# Designing an antibody against a FeoA-like domain: a position-by-position review

The target was a ferrous iron transporter FeoA-like domain-containing protein from Bacillota, and the binder was an antibody Fv with a heavy chain (HC) and a light chain (LC). The site poses a mixed chemical problem. Nonpolar strand and helix residues offer surface to bury, but lysines, arginines and aspartates sit among them, so a side chain that suits one spot may meet the wrong charge or polarity a few residues away.

Both structures and outcomes here were computed, with binding judged from modelled complexes and the scores of their interfaces, and nothing was measured. Residues are numbered sequentially along each chain as shown.

Target sequence: MSLCDLKLGEKAIIKYIDGDDKLAKRLLALGCIEGTEIQFKGVAPLGDPIIVNLRGFDLAIRKKDAKNIFLSV

Starting design: VH: QVQLVQSGPEVKKPGASVKVSCKASGYTFTDYGISWVRQAPGQGLEWLGWIRPSDGETNYAQKFQGRVTMTTDTSTSTASMELRSLRSDDTAVYYCARLIQMFIIDEDGVPAGYFDPWGQGTLVTVSS VL: DIQMTQSPVSLSASVGDRVTITCRASQSIGFFLNWYQQKPGRAPKLLIYYASFLQTGGPSRFSGRGSETEFSLTISSLQPEDFATYYCQQGLGLFVTFGQGTKLEIK

Predicted structure:
Amino acid sequence: MSLCDLKLGEKAIIKYIDGDDKLAKRLLALGCIEGTEIQFKGVAPLGDPIIVNLRGFDLAIRKKDAKNIFLSV
Amino acid sequence: QVQLVQSGPEVKKPGASVKVSCKASGYTFTDYGISWVRQAPGQGLEWLGWIRPSDGETNYAQKFQGRVTMTTDTSTSTASMELRSLRSDDTAVYYCARLIQMFIIDEDGVPAGYFDPWGQGTLVTVSS
Amino acid sequence: DIQMTQSPVSLSASVGDRVTITCRASQSIGFFLNWYQQKPGRAPKLLIYYASFLQTGGPSRFSGRGSETEFSLTISSLQPEDFATYYCQQGLGLFVTFGQGTKLEIK
Repeated sequence: MSLCDLKLGEKAIIKYIDGDDKLAKRLLALGCIEGTEIQFKGVAPLGDPIIVNLRGFDLAIRKKDAKNIFLSV
Repeated sequence: QVQLVQSGPEVKKPGASVKVSCKASGYTFTDYGISWVRQAPGQGLEWLGWIRPSDGETNYAQKFQGRVTMTTDTSTSTASMELRSLRSDDTAVYYCARLIQMFIIDEDGVPAGYFDPWGQGTLVTVSS
Repeated sequence: DIQMTQSPVSLSASVGDRVTITCRASQSIGFFLNWYQQKPGRAPKLLIYYASFLQTGGPSRFSGRGSETEFSLTISSLQPEDFATYYCQQGLGLFVTFGQGTKLEIK
């Protein structure tokens, strides 16, 4: 189950990130790693990016990257 | 229940200073910014600035630069705004509000934000 | 400095009407436009964030749309509790600007 599969308002825990090194490094810099709780808030007006809440701030992630962020159920 | 509860009304003379406090509850205080907005009687909303409690960083609207100081006390989850050299046109309701900011993956873009929730407001009256 | 211009400044409408309020930015702000409702004597309340996201617990009759420089707030069937002043707000970057407000009154 990836970040793209969450429904509005659902919360989940990041299990791992399966993407290129640039994505992983950017997410690490924001504290967005395994064990981070994330809440789906919606999709921007044109259908991309998706918007999630991490503790403390909102994060806009393009769908192409979000499909590489895998969640614990 | 995220709440911001502000200090009571103030009456001041021109040239004085006022300090308005804002106590936060129901969330981790250092996770979010605090913004200050005022509304003069019968007028719209005017932003004064924001503060980030985690490191004390501030950003003031140009109009208030030099007259406003924003601080936080993380041990009491309290934000404060001091406005100096008061004039009669500083008479307004002063609000604190929690600032939610957004960051965009793949861009070094400037963050964006909105306010939720707002405090109940503090009337500051400046009269001679 | 990004100027936010709301239209109309005031509006009279009846319960059940469909109402649209507009907000225009002096330069592009993407989708970073928020809407607040304020009733007399009360603090503003977040209604719509990021142009189109309804705040949790907000009535579904409210919707937002737009991007870049032109935005609107629509109430599909006006209710008595919707008579208030509505403010748009841009928060792109370090600085914040509000529109001048739209007062919605009962006809």

In the starting model, the long CDR-H3 ran alongside target residues Asp58 and Ala60, pairing backbone to backbone, while HC Ile105 packed among Arg26, Leu27, Leu59 and Ile61. The light chain covered Lys41 to Pro45 and Ile51. This design was the first reference. Each variant below was built on the reference of its moment.

## 1. LC Tyr50 to Lys

LC Tyr50, in CDR-L2, packed on target Ile51 and Asp58 and hydrogen-bonded to Asp58. The swap put a flexible, positively charged chain in place of the aromatic ring.

The variant was predicted to bind far worse, and the reference stayed as it was. The model gave no placement firm enough to read new contacts from. A likely reason is that lysine could not replace the ring's nonpolar packing against Ile51, even with an aspartate nearby.

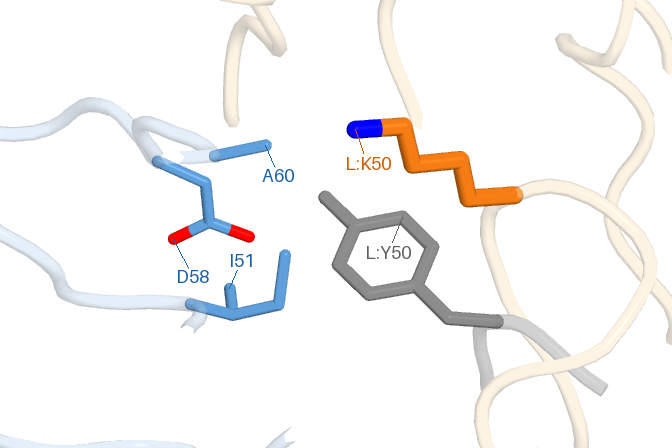
LC Tyr50 to Lys, with the old side chain in gray, the new one in orange and target residues Ile51, Asp58 and Ala60 in blue. Throughout, dashed lines are the polar contacts of just the one model drawn; the discussion ignores those that don't recur across predictions.

## 2. LC Phe31 to Lys

LC Phe31, in CDR-L1, packed on target Ala44, Pro45 and Ile51. The swap again exchanged an aromatic ring for a lysine.

Computed binding went up by a large margin, and the variant became the reference. Lys31 itself held no lasting contact with the target. Around it, LC Tyr49 now packed on Ile51, LC Tyr50 on Ala60 and LC Ser52 on Pro45, while HC Asp31 lost Gly56, HC Met102 lost Ala60 and LC Tyr50 lost its hydrogen bond to Asp58. These mixed changes do not explain so large a gain.

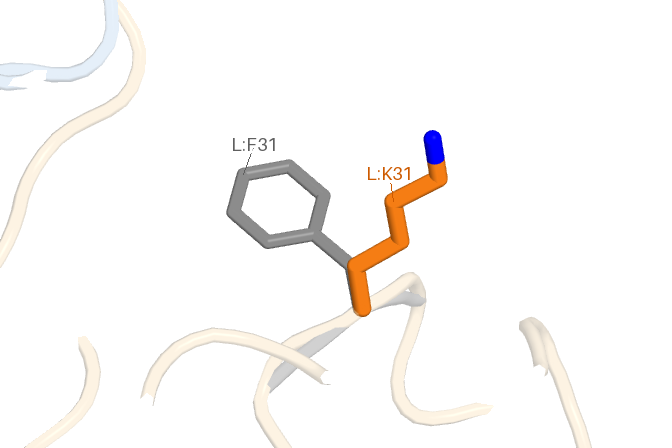
LC Phe31 to Lys, with the old binder laid onto the new pose and no target residue close enough to be drawn.

## 3. HC Ile105 to Val, HC Tyr114 to Phe, LC Tyr50 to Arg

In CDR-H3, HC Ile105 packed on target Arg26, Leu27, Leu59 and Ile61, and its backbone bonded to Arg26 and Ala60. HC Tyr114 hydrogen-bonded to Lys41 and Asp58. LC Tyr50 packed on Ile51 and Ala60. The swaps trimmed the first, removed the second's hydroxyl and charged the third.

The variant was expected to hurt binding badly, so the reference was kept. No reliable pose emerged, and the three effects cannot be separated. The arginine may have contributed, since, like lysine at the same position, it gave up an aromatic ring beside nonpolar surface.

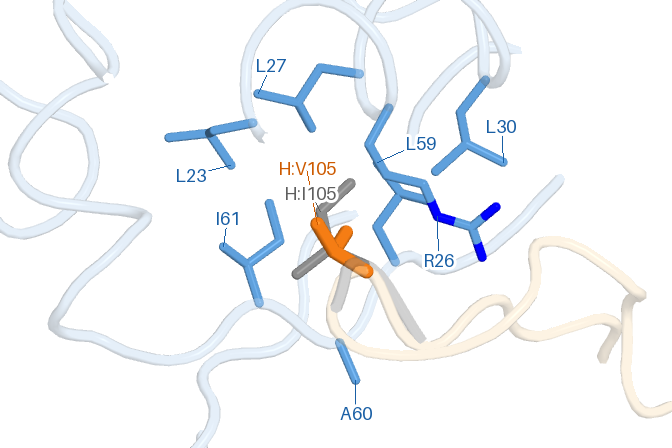
HC Ile105 to Val, shown with target residues Leu23, Arg26, Leu27, Leu30, Leu59, Ala60 and Ile61.

## 4. HC Phe103 to Leu, HC Tyr114 to Arg, LC Tyr49 to Asp

HC Phe103 packed on target Leu30 and Phe57 while its backbone paired with Asp58 and Ala60. HC Tyr114 bonded to Lys41 and Asp58, and LC Tyr49, a framework residue, packed on Ile51.

This combination was predicted to weaken binding greatly, leaving the reference in place. Its contacts could not be read with confidence. One plausible factor is the aspartate, a charged side chain set where a ring had covered Ile51, but no single swap can be blamed.

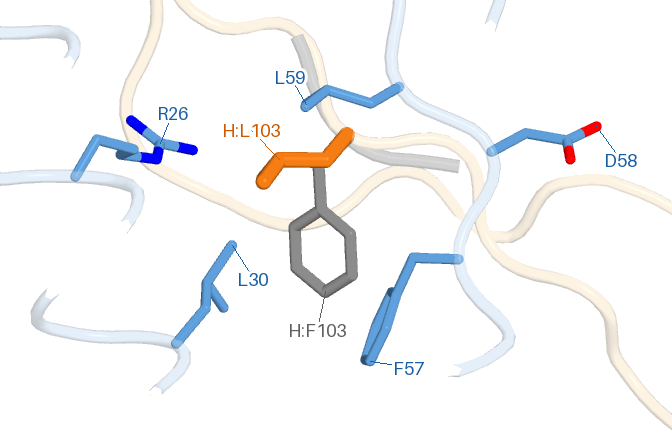
HC Phe103 to Leu, shown with target residues Arg26, Leu30, Phe57, Asp58 and Leu59.

## 5. HC Gln101 to Asn

HC Gln101 met the target through its backbone, which paired with that of Asp58. Asparagine kept the amide but shortened the side chain.

Computed binding went down, and the reference did not change. The backbone pairing survived. HC Tyr32 gained a hydrogen bond to target Asn53, while LC Tyr50 no longer packed on Ile51. That lost packing may account for part of the drop, though how a swap at HC101 would cause it is unclear.

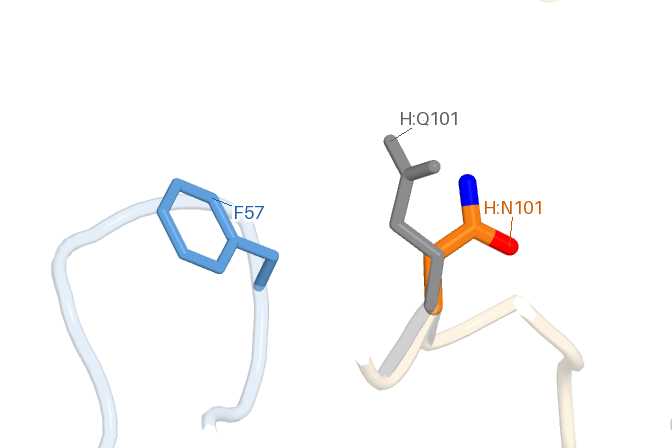
HC Gln101 to Asn, shown with target residue Phe57.

## 6. HC Asp31 to Lys, LC Tyr50 to Trp, LC Phe53 to Trp

HC Asp31, in CDR-H1, packed on target Arg55. LC Tyr50 lay on Ile51 and Ala60, and LC Phe53 on Gly42, Val43, Ala44, Pro49 and Ile51. The swaps reversed a charge and enlarged two aromatic side chains.

The variant was predicted to bind far worse, and the earlier reference carried on. The model did not settle on a trustworthy interface. Lysine facing Arg55 would bring like charges together, and two tryptophans demand more room; either could have hurt, but the trial does not say which did.

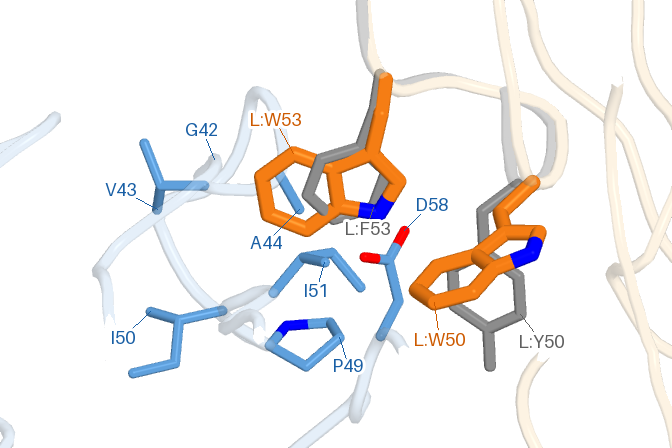
LC Phe53 to Trp and LC Tyr50 to Trp, laid onto the earlier design's pose, with target residues Gly42, Val43, Ala44, Pro49, Ile50, Ile51 and Asp58.

## 7. LC Phe53 to Val

LC Phe53 still packed on target Gly42, Val43, Ala44, Pro49 and Ile51. Valine kept the position nonpolar but made it much smaller.

The swap was predicted to strengthen binding, and the variant became the new reference. Val53 held on to Gly42, Val43, Ala44 and Ile51, giving up only Pro49, and HC Tyr32 gained a hydrogen bond to Asn53. A compact nonpolar side chain seems enough for this patch.

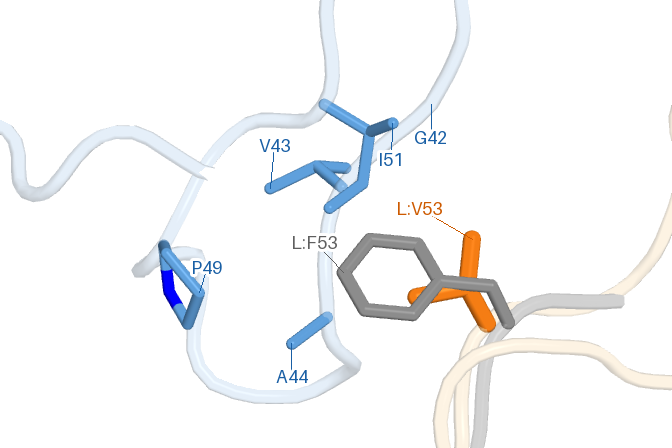
LC Phe53 to Val, shown with target residues Gly42, Val43, Ala44, Pro49 and Ile51.

## 8. HC Asp31 to Asn

In the new reference, HC Asp31 packed on target Arg55 and formed a salt bridge with it. Asparagine is similar in size but carries no charge.

Predicted binding was essentially unchanged, so the reference stood. Asn31 packed on Arg55 and Gly56, while HC Tyr32 lost its hydrogen bond to Asn53. The salt bridge therefore appears to have added little in the model.

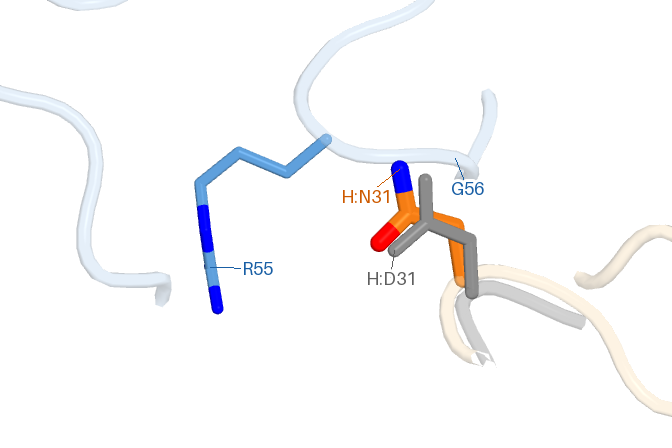
HC Asp31 to Asn, shown with target residues Arg55 and Gly56.

## 9. HC Tyr32 to Ile

HC Tyr32, also in CDR-H1, hydrogen-bonded to target Asn53 and packed on Gly56. Isoleucine offered bulk without a polar group.

The variant was predicted to bind worse and was not carried forward. Ile32 still packed on Gly56 but could not bond to Asn53 through its side chain. HC Asp106 picked up a salt bridge with Arg62, which did not make up the difference. Loss of the tyrosine's ring and polar group is the likely cause; the missing hydrogen bond alone is a weaker explanation, since it also vanished with Asn31 at no clear cost.

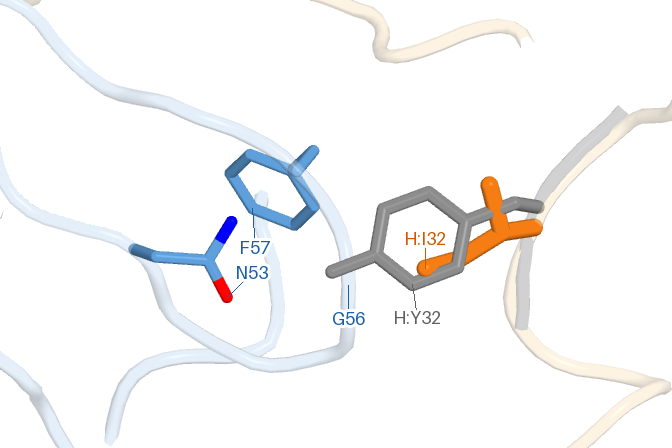
HC Tyr32 to Ile, shown with target residues Asn53, Gly56 and Phe57.

## 10. LC Thr56 to Val

LC Thr56, at the edge of CDR-L2, made only glancing contact with target Lys41. Valine has a similar size and lacks the hydroxyl.

Computed binding held level, and the reference remained. Val56 lightly touched Leu8 as well as Lys41, and HC Asp106 again formed a salt bridge with Arg62. So peripheral a position probably had little to lose.

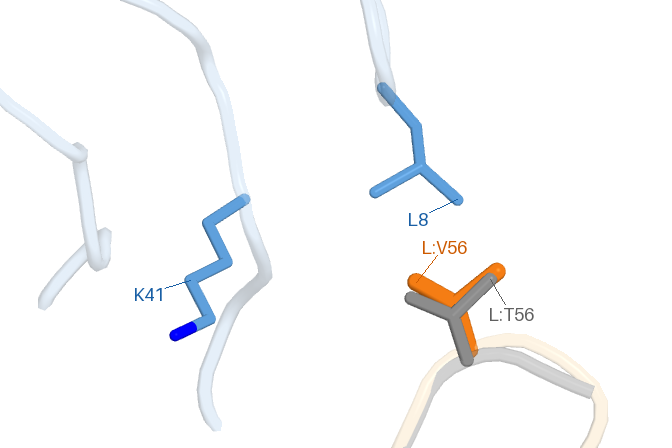
LC Thr56 to Val, shown with target residues Leu8 and Lys41.

## 11. HC Ile100 to Tyr, HC Phe103 to Val, LC Tyr49 to Met

HC Ile100 lightly touched target Lys41 and Asp58. HC Phe103 packed on Leu30 and Phe57, with backbone pairing to Asp58 and Ala60, and LC Tyr49 packed on Ile51.

Together the swaps were predicted to weaken binding severely, so the reference was retained. Yet many contacts remained: Tyr100 packed on Asp58, and Val103 kept its partners and backbone pairing. Met49 moved from Ile51 to Lys41, LC Tyr50 reached Pro49, and LC Thr56 bonded to the backbone of Lys41. Val103 would fill less space than phenylalanine, but the contacts do not explain the size of the fall.

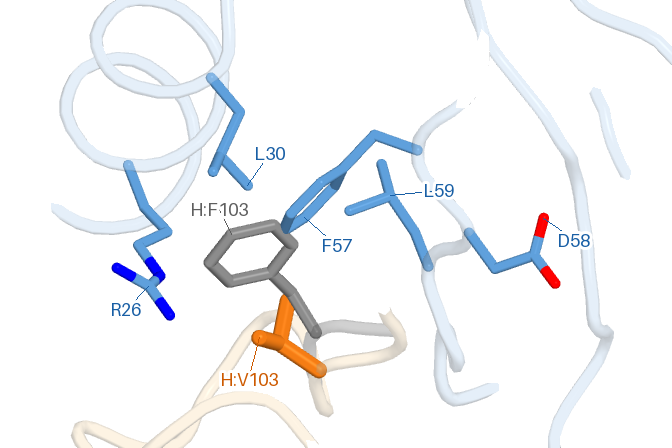
HC Phe103 to Val, shown with target residues Arg26, Leu30, Phe57, Asp58 and Leu59.

## 12. HC Asp106 to Tyr, LC Tyr50 to Phe, LC Ser52 to Asp

HC Asp106, in CDR-H3, sat near target Asp65, a residue of like charge. LC Tyr50 packed on Ile51 and Ala60, and LC Ser52 on Pro45.

This combination was expected to help, and it became the reference. Tyr106 packed on Pro49, Ala60, Ile61 and Arg62, while Phe50 and Asp52 kept their predecessors' contacts. HC Phe103 gained Leu59 as HC Ile105 lost it. Replacing an acid near Asp65 with an aromatic ring is a plausible source of the gain, though the three swaps were never tested apart.

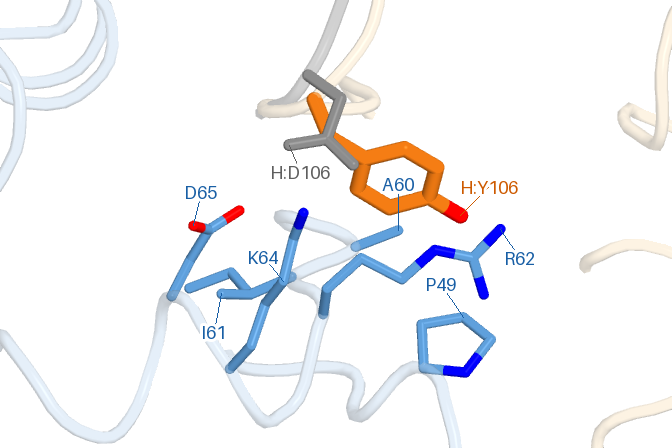
HC Asp106 to Tyr, shown with target residues Pro49, Ala60, Ile61, Arg62, Lys64 and Asp65.

## 13. HC Ile105 to Asp, LC Phe50 to Thr, LC Thr56 to Gln

HC Ile105 packed on target Leu23, Arg26, Leu27 and Ile61, with backbone bonds to Arg26 and Ala60. LC Phe50 covered Ile51 and Ala60, and LC Thr56 grazed Lys41.

The variant was predicted to bind far worse, and the reference was unchanged. No dependable set of contacts came out of the model. Placing a charged aspartate among leucines and an isoleucine is a likely problem, but losing the ring at LC50 may have mattered too.

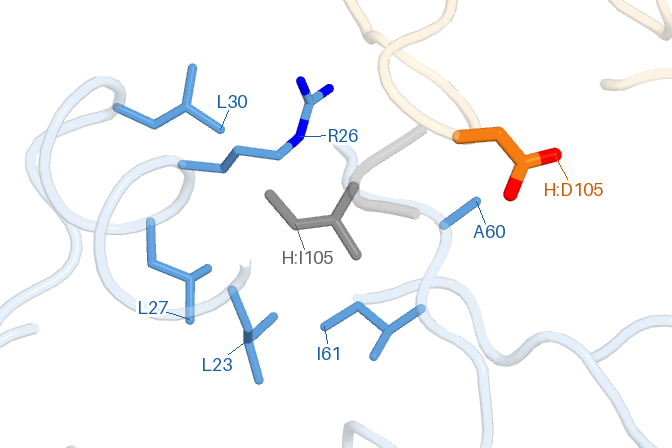
HC Ile105 to Asp, laid onto the earlier design's pose, with target residues Leu23, Arg26, Leu27, Leu30, Ala60 and Ile61.

## 14. HC Ile100 to Glu

HC Ile100 brushed target Lys41, Gly56 and Asp58. Glutamate brought a negative charge to a spot between a lysine and an aspartate.

Computed binding dropped sharply, and the reference was kept. Glu100 did form a salt bridge with Lys41, but it also lay close to Asp58, and HC Tyr114 stopped packing on that aspartate. Repulsion from Asp58 probably outweighed the attraction to Lys41.

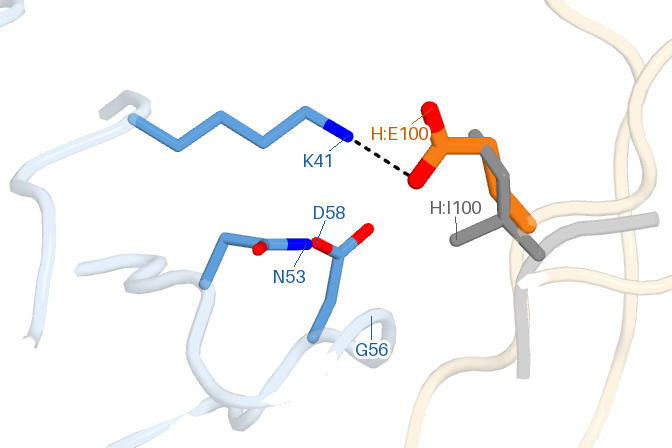
HC Ile100 to Glu, shown with target residues Lys41, Asn53, Gly56 and Asp58.

## 15. HC Tyr114 to Gln, LC Phe50 to Tyr, LC Asp52 to Gln

HC Tyr114 hydrogen-bonded to target Lys41 and Asp58 and packed on Asp58. LC Phe50 packed on Ile51 and Ala60, and LC Asp52 on Pro45.

The variant was predicted to weaken binding by a wide margin, so the reference was not replaced. The modelled interface was too uncertain to interpret. Glutamine is polar but lacks an aromatic ring, which may have cost packing at HC114; the other two swaps could also have contributed.

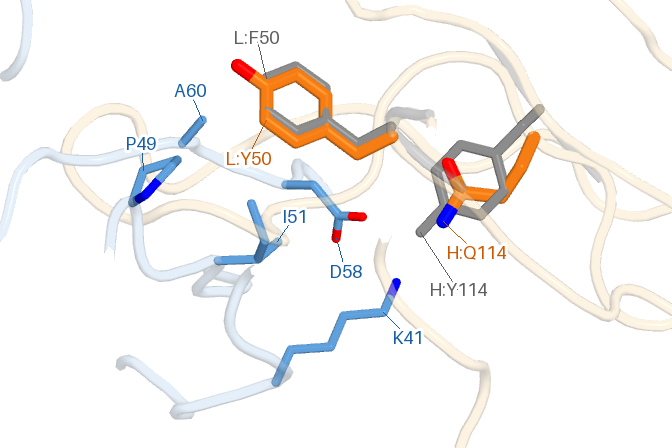
LC Phe50 to Tyr and HC Tyr114 to Gln, laid onto the earlier design's pose, with target residues Lys41, Pro49, Ile51, Asp58 and Ala60.

## The best design

The best design was the variant from trial 12, carrying LC Lys31, Phe50, Asp52 and Val53 and HC Tyr106. It was predicted to bind far better than the starting design.

Final design: VH: QVQLVQSGPEVKKPGASVKVSCKASGYTFTDYGISWVRQAPGQGLEWLGWIRPSDGETNYAQKFQGRVTMTTDTSTSTASMELRSLRSDDTAVYYCARLIQMFIIYEDGVPAGYFDPWGQGTLVTVSS VL: DIQMTQSPVSLSASVGDRVTITCRASQSIGKFLNWYQQKPGRAPKLLIYFADVLQTGGPSRFSGRGSETEFSLTISSLQPEDFATYYCQQGLGLFVTFGQGTKLEIK

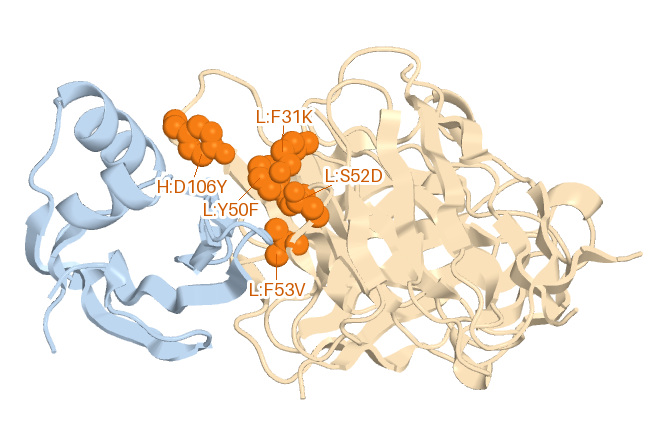
The whole final complex, with the target in pale blue, the binder in pale orange and the side chains that differ from the start as orange spheres.

## What this target wants from a binder

The predictions favored a CDR-H3 that paired its backbone with target Asp58 and Ala60 and set nonpolar side chains on either side. HC Ile105 filled the space by Leu23, Leu27 and Ile61, and HC Phe103 covered Leu30, Phe57 and Leu59. Every variant that changed either residue fell far behind, though always alongside other swaps, so keeping both is prudent rather than proven.

Tyrosine was the safest choice at HC114, where it met Lys41 and Asp58; phenylalanine, arginine and glutamine all appeared in failed combinations. At HC106, tyrosine arrived with a gain and avoided placing an acid near Asp65. HC32 favored tyrosine over isoleucine, and HC101 favored glutamine over asparagine, both in single swaps.

On the light chain, position 50 favored tyrosine or phenylalanine against Ile51 and Ala60. Lysine failed there alone, and arginine, tryptophan and threonine failed in company. Position 53 favored small, nonpolar valine over phenylalanine. LC31 favored lysine over phenylalanine for reasons the contacts leave open, and LC Tyr49 was best left alone, with the same caution about combined swaps.

The clearest warning concerned negative charge near Asp58: glutamate at HC100 hurt badly even while pairing with Lys41. HC31 tolerated asparagine and LC56 tolerated valine, so the predictions favored spending further effort elsewhere.